Interviewer: The target is a DUF4948 domain-containing protein from Porphyromonadaceae.

Target sequence: MRQPLVLLFLLFFTSCWGATSKDQPSDQETIEHFKQHKELFDRIKDLALVTSEYKSDRMIQELLKEADCKSIAVYDGMVFITYFSGGTVLSSTDLEYVYMHPFQEVYGDTIPQSHTLREEYYKDRNSDAKMKSLGDGWYIRLLIE

Starting minibinder: MSKELEEFLIKIYRKERKKILKSVIKEFPGISEEDLFYIRKDLQYGFLMFLQNLDREMKKAAQ

A model of the two together, with the target as the first chain:
């Protein structure tokens, strides 16, 4: 009787918490995923910038799913695509792809390619986000809240 | 905007964001993880836009 209750508690615990515990992708994994799906990301960006109801647009949602991405937001001509979101709602780690025009600056520090987003974030907790350039107006953006 | 002001606003936002999310969870205990995710994302982007708009306005006023 006591052993079945302990096993049930452990199964419940692992079922509620462990099934979604994915590790944050490395910078290289995040870059390679973008390169492999570059055309999808460009198409999503182009559609989202001209579609007022982009969040519910069926084509955009299909492309997001094909790119293995979780969500999209458009603000001030910038496109934010969430690739990874982990942790809890109160303490989260997000990796996103951001498109912006050359004259725009999104809030966050751009770090050298040879540096690691996570390491640079923890060295300087004063900025909201850390970023890496992907070229053609695209960036990776790490946000830890 | 000054770096000091920026850092102060980010610090306050992080604290207030947690309070808002905790309040939502308390008031709506059956709320889905998906709804909480979108609330958190909207707060993140709203704050980003607030900072960018504030910076733009403060630079304009300094001219």
């Amino acid at each position: 009787m006591r052993q079945p209750l302990v096993l049930l508690f452990l199964l419940f615990f692992t079922s509620c918490w462990g099934a979604t515990s994915k590790d944050q992708p490395s910078d290289q994994e995040t870059i390679e995923h973008f390169k492999q799906h570059k055309e999808l990301f460009d198409r999503i960006k182009d559609l989202a910038l001209v579609t007022s109801e982009y969040k519910s647009d069926r084509m955009i949602q299909e492309l997001l799913k094909e790119a293995d991405c979780k969500s999209i937001a458009v603000y001030d001509g910038m496109v934010f695509i969430t690739y990874f979101s982990g942790g809890t709602v109160l303490s989260s780690t997000d990796l996103e792809y951001v498109y912006m025009h050359p004259f725009q600056e999104v809030y966050g520090d751009t770090i050298p390619q040879s540096h690691t987003l996570r390491e640079e974030y923890y060295k300087d907790r004063n900025s909201d986000a850390k970023m890496k350039s992907l070229g053609d107006g695209w960036y990776i953006r790490l946000l830890i809240e | 905007m000054s770096k000091e002001l920026e850092e102060f606003l980010i610090k306050i936002y992080r604290k207030e964001r947690k309070k808002i999310l905790k309040s939502v969870i308390k008031e709506f205990p059956g709320i889905s993880e998906e709804d909480l995710f979108y609330i958190r994302k909207d707060l993140q982007y709203g704050f980003l836009m607030f900072l960018q708009n504030l910076d733009r306005e403060m630079k304009k006023a300094a001219q």

Designer: Every structure and binding effect here is computed, not measured.

Interviewer: Round one changes the binder's R to Y at position 14, F to L at 37 and L to Q at 51. What happens?

Designer: It ranks far lower. R14, on helix 1, had hydrogen-bonded to target Y121 and the backbone of R125 and S127. On helix 2, F37 rested against target S71, and L51 against Y107. The variant cannot be placed reliably, so its contacts offer no explanation.

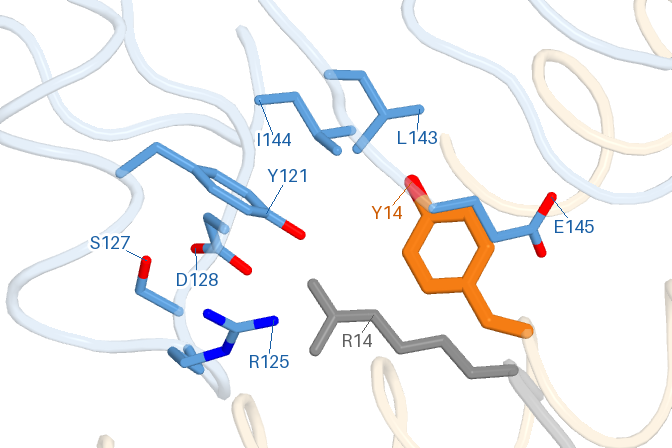
R to Y at position 14 near target Y121, R125 and S127, with the old side chain gray, the new orange and target residues blue. The close-ups each come from a single predicted structure, whose polar contacts are dashed; a bond that most other predictions lack is treated as absent in the text.

Interviewer: What about Y to F at position 45 and L to F at 48, on helix 2?

Designer: Computed binding drops sharply. Lacking a hydroxyl, F45 loses the hydrogen bond to target E96, and it leaves A73 and F80, keeping Y75. The bulkier F48 keeps target Y107 but leaves F80 and V106. Both seem to fit this largely hydrophobic patch poorly.

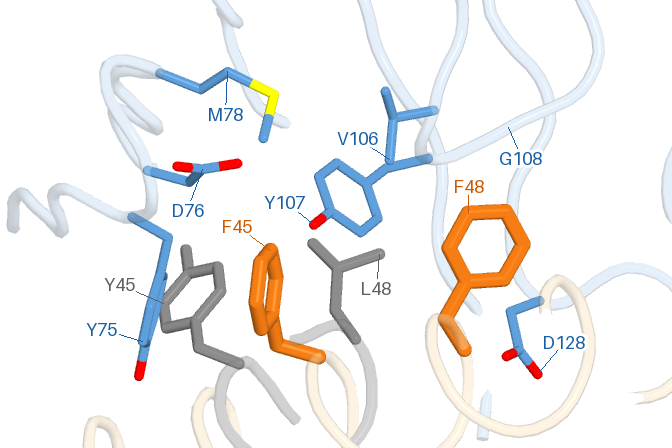
Y to F at position 45 and L to F at 48, near target Y75, V106 and Y107.

Interviewer: And I to V at position 25 with Q to N at 44?

Designer: That is predicted to bind worse. Binder I25 only grazed target V89, and valine makes no lasting contact. The shorter N44 still hydrogen-bonds to target E145 but loses D94 and L143, suggesting that glutamine's reach matters.

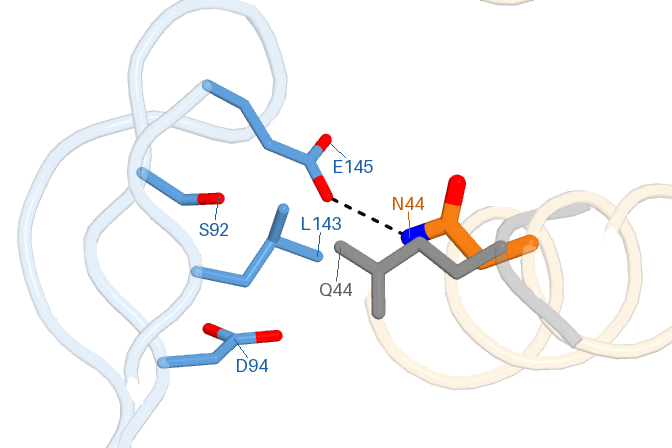
Q to N at position 44, with target D94, L143 and E145.

Interviewer: Next comes E to R at position 7, L to F at 36 and F to I at 37.

Designer: Computed binding goes down. R7 trades packing against target N126 for a salt bridge with D124, and F36 keeps target V89. But I37 leaves target S71 and merely brushes S85, while binder L21 loses target V89 and L90. The lost packing may outweigh the new charge pair.

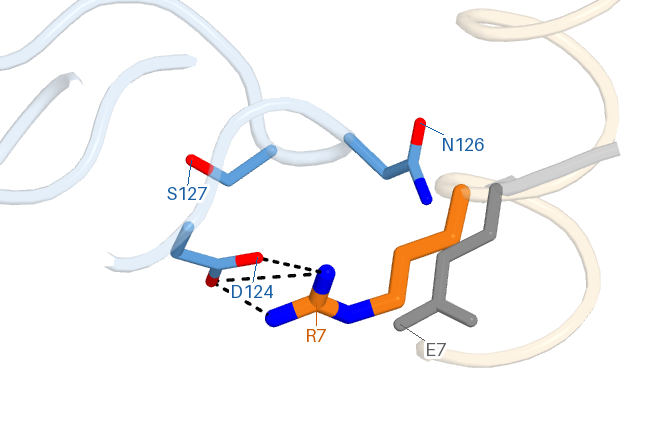
E to R at position 7, beside target D124 and N126.

Interviewer: How about I to F at position 10, F to M at 37 and D to G at 42?

Designer: It ranks far below the baseline, with no trustworthy pose to show why. Binder I10 had nestled against target S127 and D128. Glycine cannot make D42's salt bridge to target K55 and tends to loosen helices, but any of these swaps could be responsible.

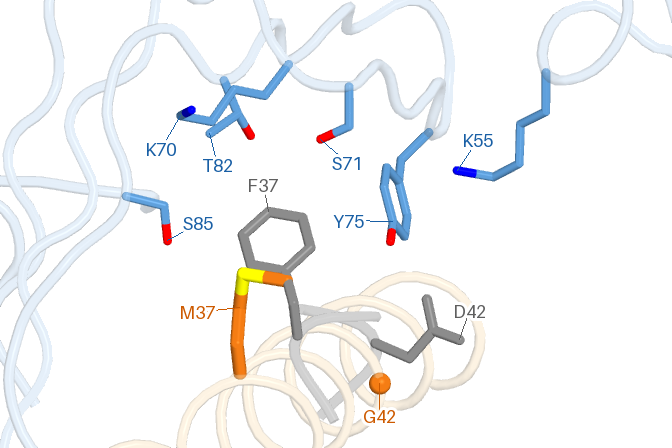
F to M at position 37 and D to G at 42, near target K55 and S71.

Interviewer: Then R to A at position 17 and R to K at 40?

Designer: Computed binding is about level, so the baseline stays. A17 gives up the salt bridge to target E145 and the hydrogen bond to L90's backbone. K40 loses target S85 but retains V89, S92 and the D94 salt bridge, so lysine seems to cover much of arginine's role.

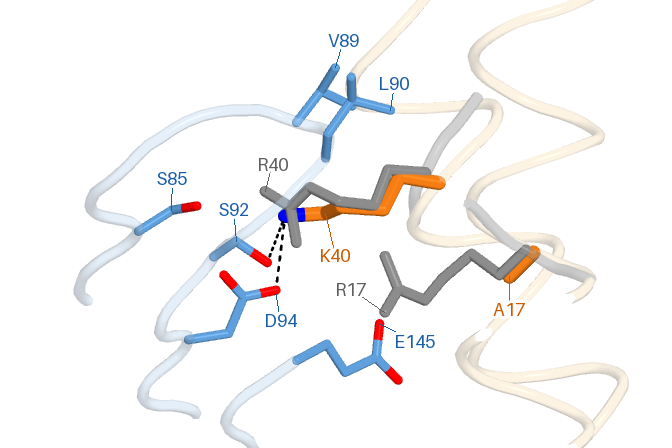
R to A at position 17 and R to K at 40, with target S92, D94 and E145.

Interviewer: What do E to R at position 6 and F to Y at 37 do?

Designer: They are predicted to bind better and become the baseline. R6, early in helix 1, exchanges a hydrogen bond to target Y107 for packing on V106. Y37 keeps an aromatic ring against target S71, adds a hydrogen bond to it and reaches K70. Binder R40 also gains a salt bridge to target E145. Either swap could drive the gain.

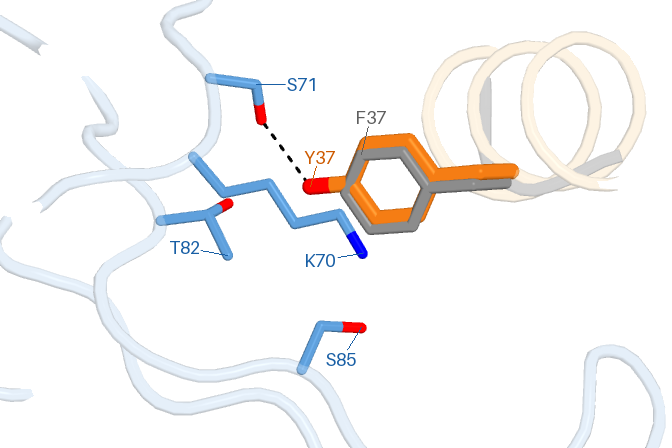
F to Y at position 37, beside target K70 and S71.

Interviewer: From there, K to Y at position 3, R to W at 6 and R to N at 40?

Designer: Computed binding falls steeply, and the pose is too uncertain to read. Binder K3 only skimmed target D124, and R6 lay against V106, but R40 had salt bridges to target D94 and E145. Stripping positive charge from a binder facing so many acids is a plausible cause.

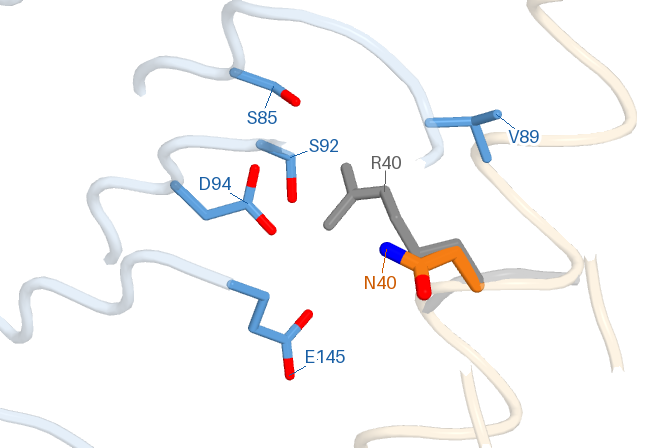
R to N at position 40, overlaid on the baseline's pose, with target S92, D94 and E145.

Interviewer: And L to F at position 36 with Q to F at 52?

Designer: The ranking hardly moves, and neither is kept. F36 still meets target V89, though binder L21 again loses target V89 and L90. F52 trades a hydrogen bond to target Q104 for packing on V106, while keeping Y107. Gains and losses may cancel.

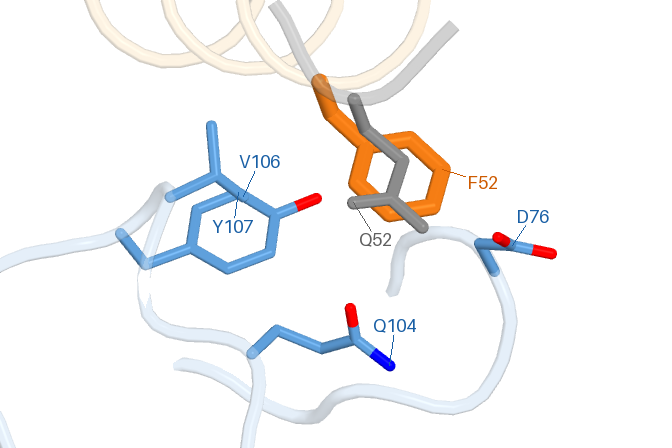
Q to F at position 52, with target Q104, V106 and Y107.

Interviewer: What of M to R at position 49 and Q to L at 52, late in helix 2?

Designer: The pair is predicted to stabilize the complex and joins the baseline. R49 keeps target Y75 but leaves Y107. L52 replaces the hydrogen bond with packing across target Y75, Q104 and Y107, and leucine plausibly suits those rings. New hydrogen bonds also link binder N53 to target Y75, and binder L48's backbone to target Y107.

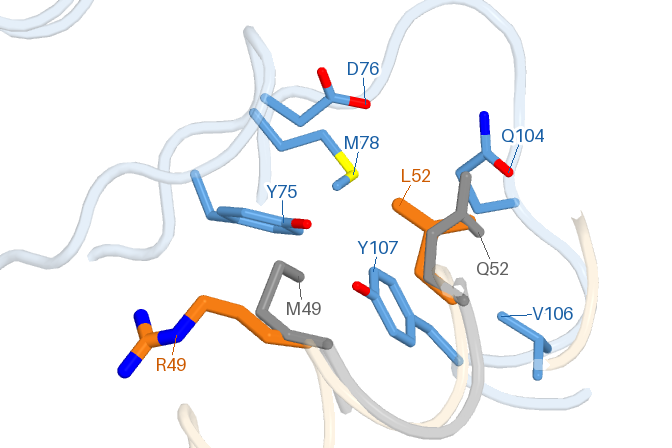
M to R at position 49 and Q to L at 52, near target Y75, Q104 and Y107.

Interviewer: Now L to I at position 48 and L to R at 51.

Designer: That is predicted to bind far more weakly. I48 still touches target F80 and Y107 but loses the backbone hydrogen bond. R51 shifts from target V106 to Y107, bringing charge to a hydrophobic patch. Binder R6 and I10 lose packing too, so the swaps may disturb how both helices sit.

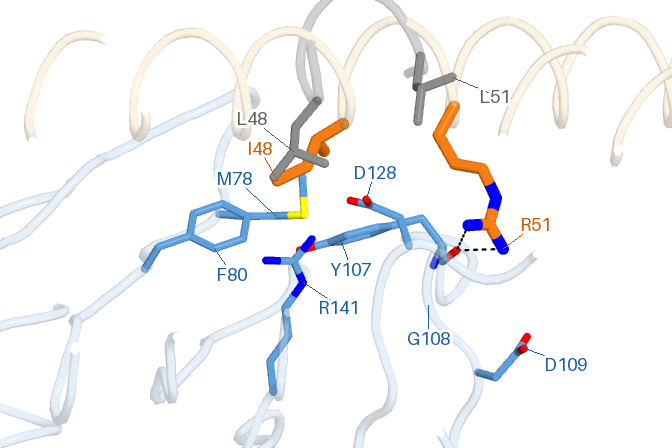
L to I at position 48 and L to R at 51, near target F80 and Y107.

Interviewer: Suppose we take R to E at position 6 and R to K at 17?

Designer: It ranks lower. In this baseline, R6 pairs with target D109, hydrogen-bonds to E105's backbone and lies against V106. E6 replaces all that with a hydrogen bond to target Y107. Since K17 preserves the salt bridge to target E145, the charge reversal is the likelier cause.

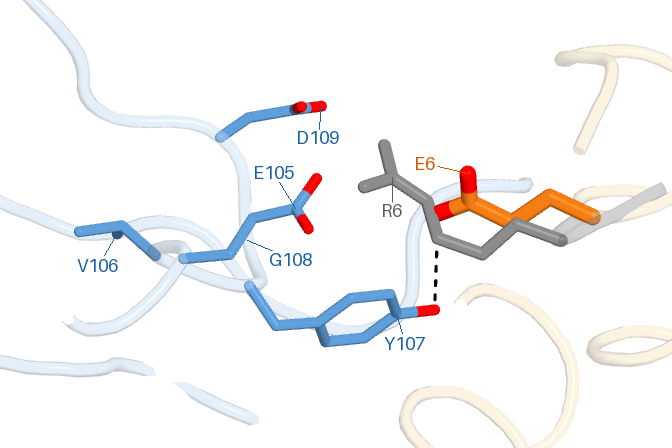
R to E at position 6, with target E105, V106, Y107 and D109.

Interviewer: And R to Q at position 17, L to Q at 52 and R to A at 56?

Designer: These are predicted to destabilize the complex greatly. Q17 trades its salt bridge with target E145 for a hydrogen bond. Q52 keeps target Y107 but leaves Y75 and Q104, and A56 forfeits the salt bridge to target D76. Alanine at 17 seemed tolerable earlier, so I suspect the losses on helix 2.

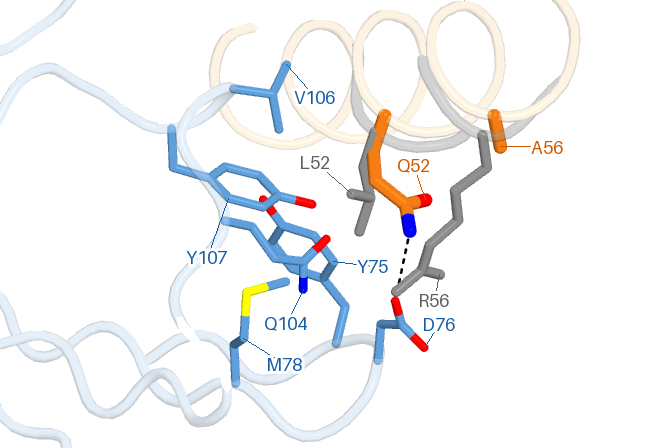
L to Q at position 52 and R to A at 56, near target Y75, D76 and Q104.

Interviewer: What follows from E to S at position 7, R to K at 14 and R to A at 17?

Designer: Computed binding goes up, and all are carried forward. S7 removes a negative charge close to target D124, keeps N126 and hydrogen-bonds to D128. K14 retains target Y121 and S127, switching from R125's backbone to I144's. A17 loses target E145, but binder Y13 now packs there. Reduced repulsion may help, though no swap is isolated.

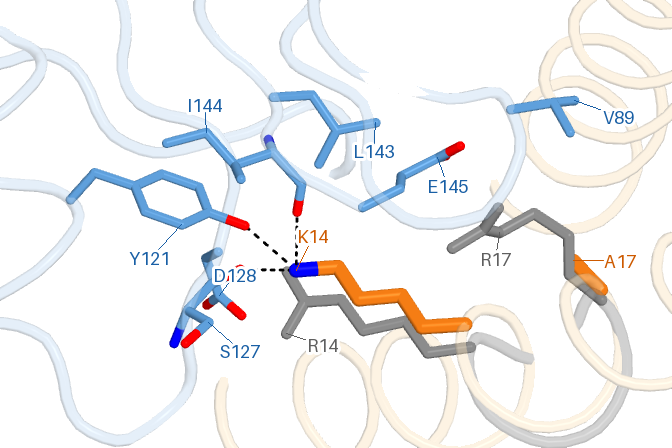
R to K at position 14 and R to A at 17, with target Y121, S127, I144 and E145.

Interviewer: How do K to H at position 11 and R to Y at 40 fare?

Designer: They are predicted to bind much worse. H11 no longer rests on target N126. Y40 hydrogen-bonds to target S92 and D94, but a neutral ring cannot replace the salt bridges to D94 and E145, and binder Y13 loses target E145 as well. The missing charge probably matters.

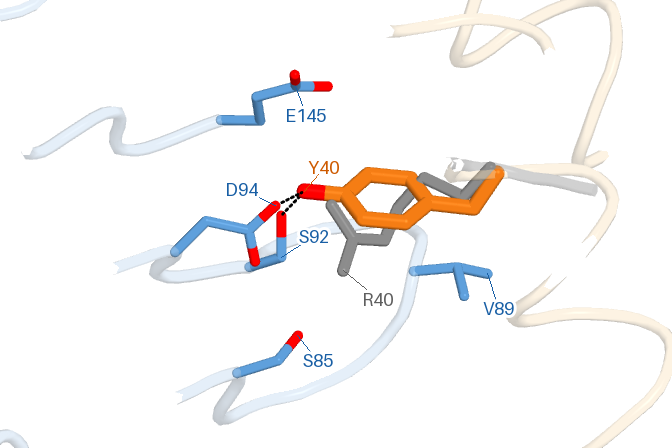
R to Y at position 40, with target S92, D94 and E145.

Interviewer: And K to T at position 11 with D to L at 55?

Designer: Computed binding declines. The shorter T11 loses target N126, and L55, although hydrophobic, has only a glancing contact with target V106, where D55 had packed. Binder S7 and Y13 also lose hydrogen bonds to target D128 and E145, hinting at a looser hold by helix 1.

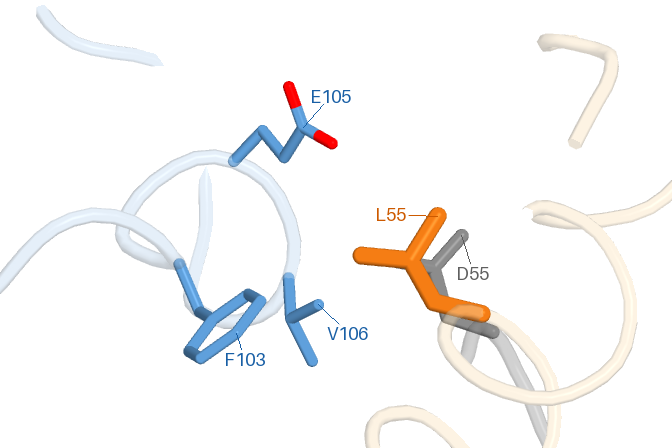
D to L at position 55, near target E105 and V106.

Interviewer: Which design ranks highest overall?

Designer: The one from round fourteen, which is predicted to bind far better than the start, with a confidently modelled interface. It carries R6, S7, K14, A17, Y37, R49 and L52.

Final sequence: MSKELRSFLIKIYKKEAKKILKSVIKEFPGISEEDLYYIRKDLQYGFLRFLLNLDREMKKAAQ

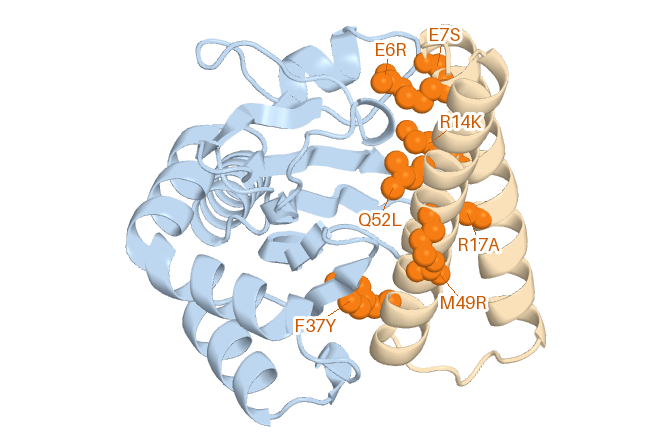
The final complex, with the target pale blue, the binder pale orange and side chains that differ from the start as orange spheres.

Interviewer: So what does this target want from a binder?

Designer: The predictions favor positive charges facing its acids: binder R6 near target D109 and D128, R or K at 40 near D94, and R56 near D76. Binder K41 also pairs with target D94 and E96, though it was never varied. Position 17 can apparently do without its charge.

Against the target's aromatic patch of Y75, F80 and Y107, they favor binder Y45, L48 and L52. Elsewhere they favor Y37 beside target S71, Q44 reaching target D94 and E145, a small neutral residue at 7, lysine at 11, and K or R at 14.

They disfavor acids at 6 and 7, neutral residues at 40, shortening 44, and replacing the leucines at 48 and 51. Because the swaps came in groups, each single-position preference remains an inference.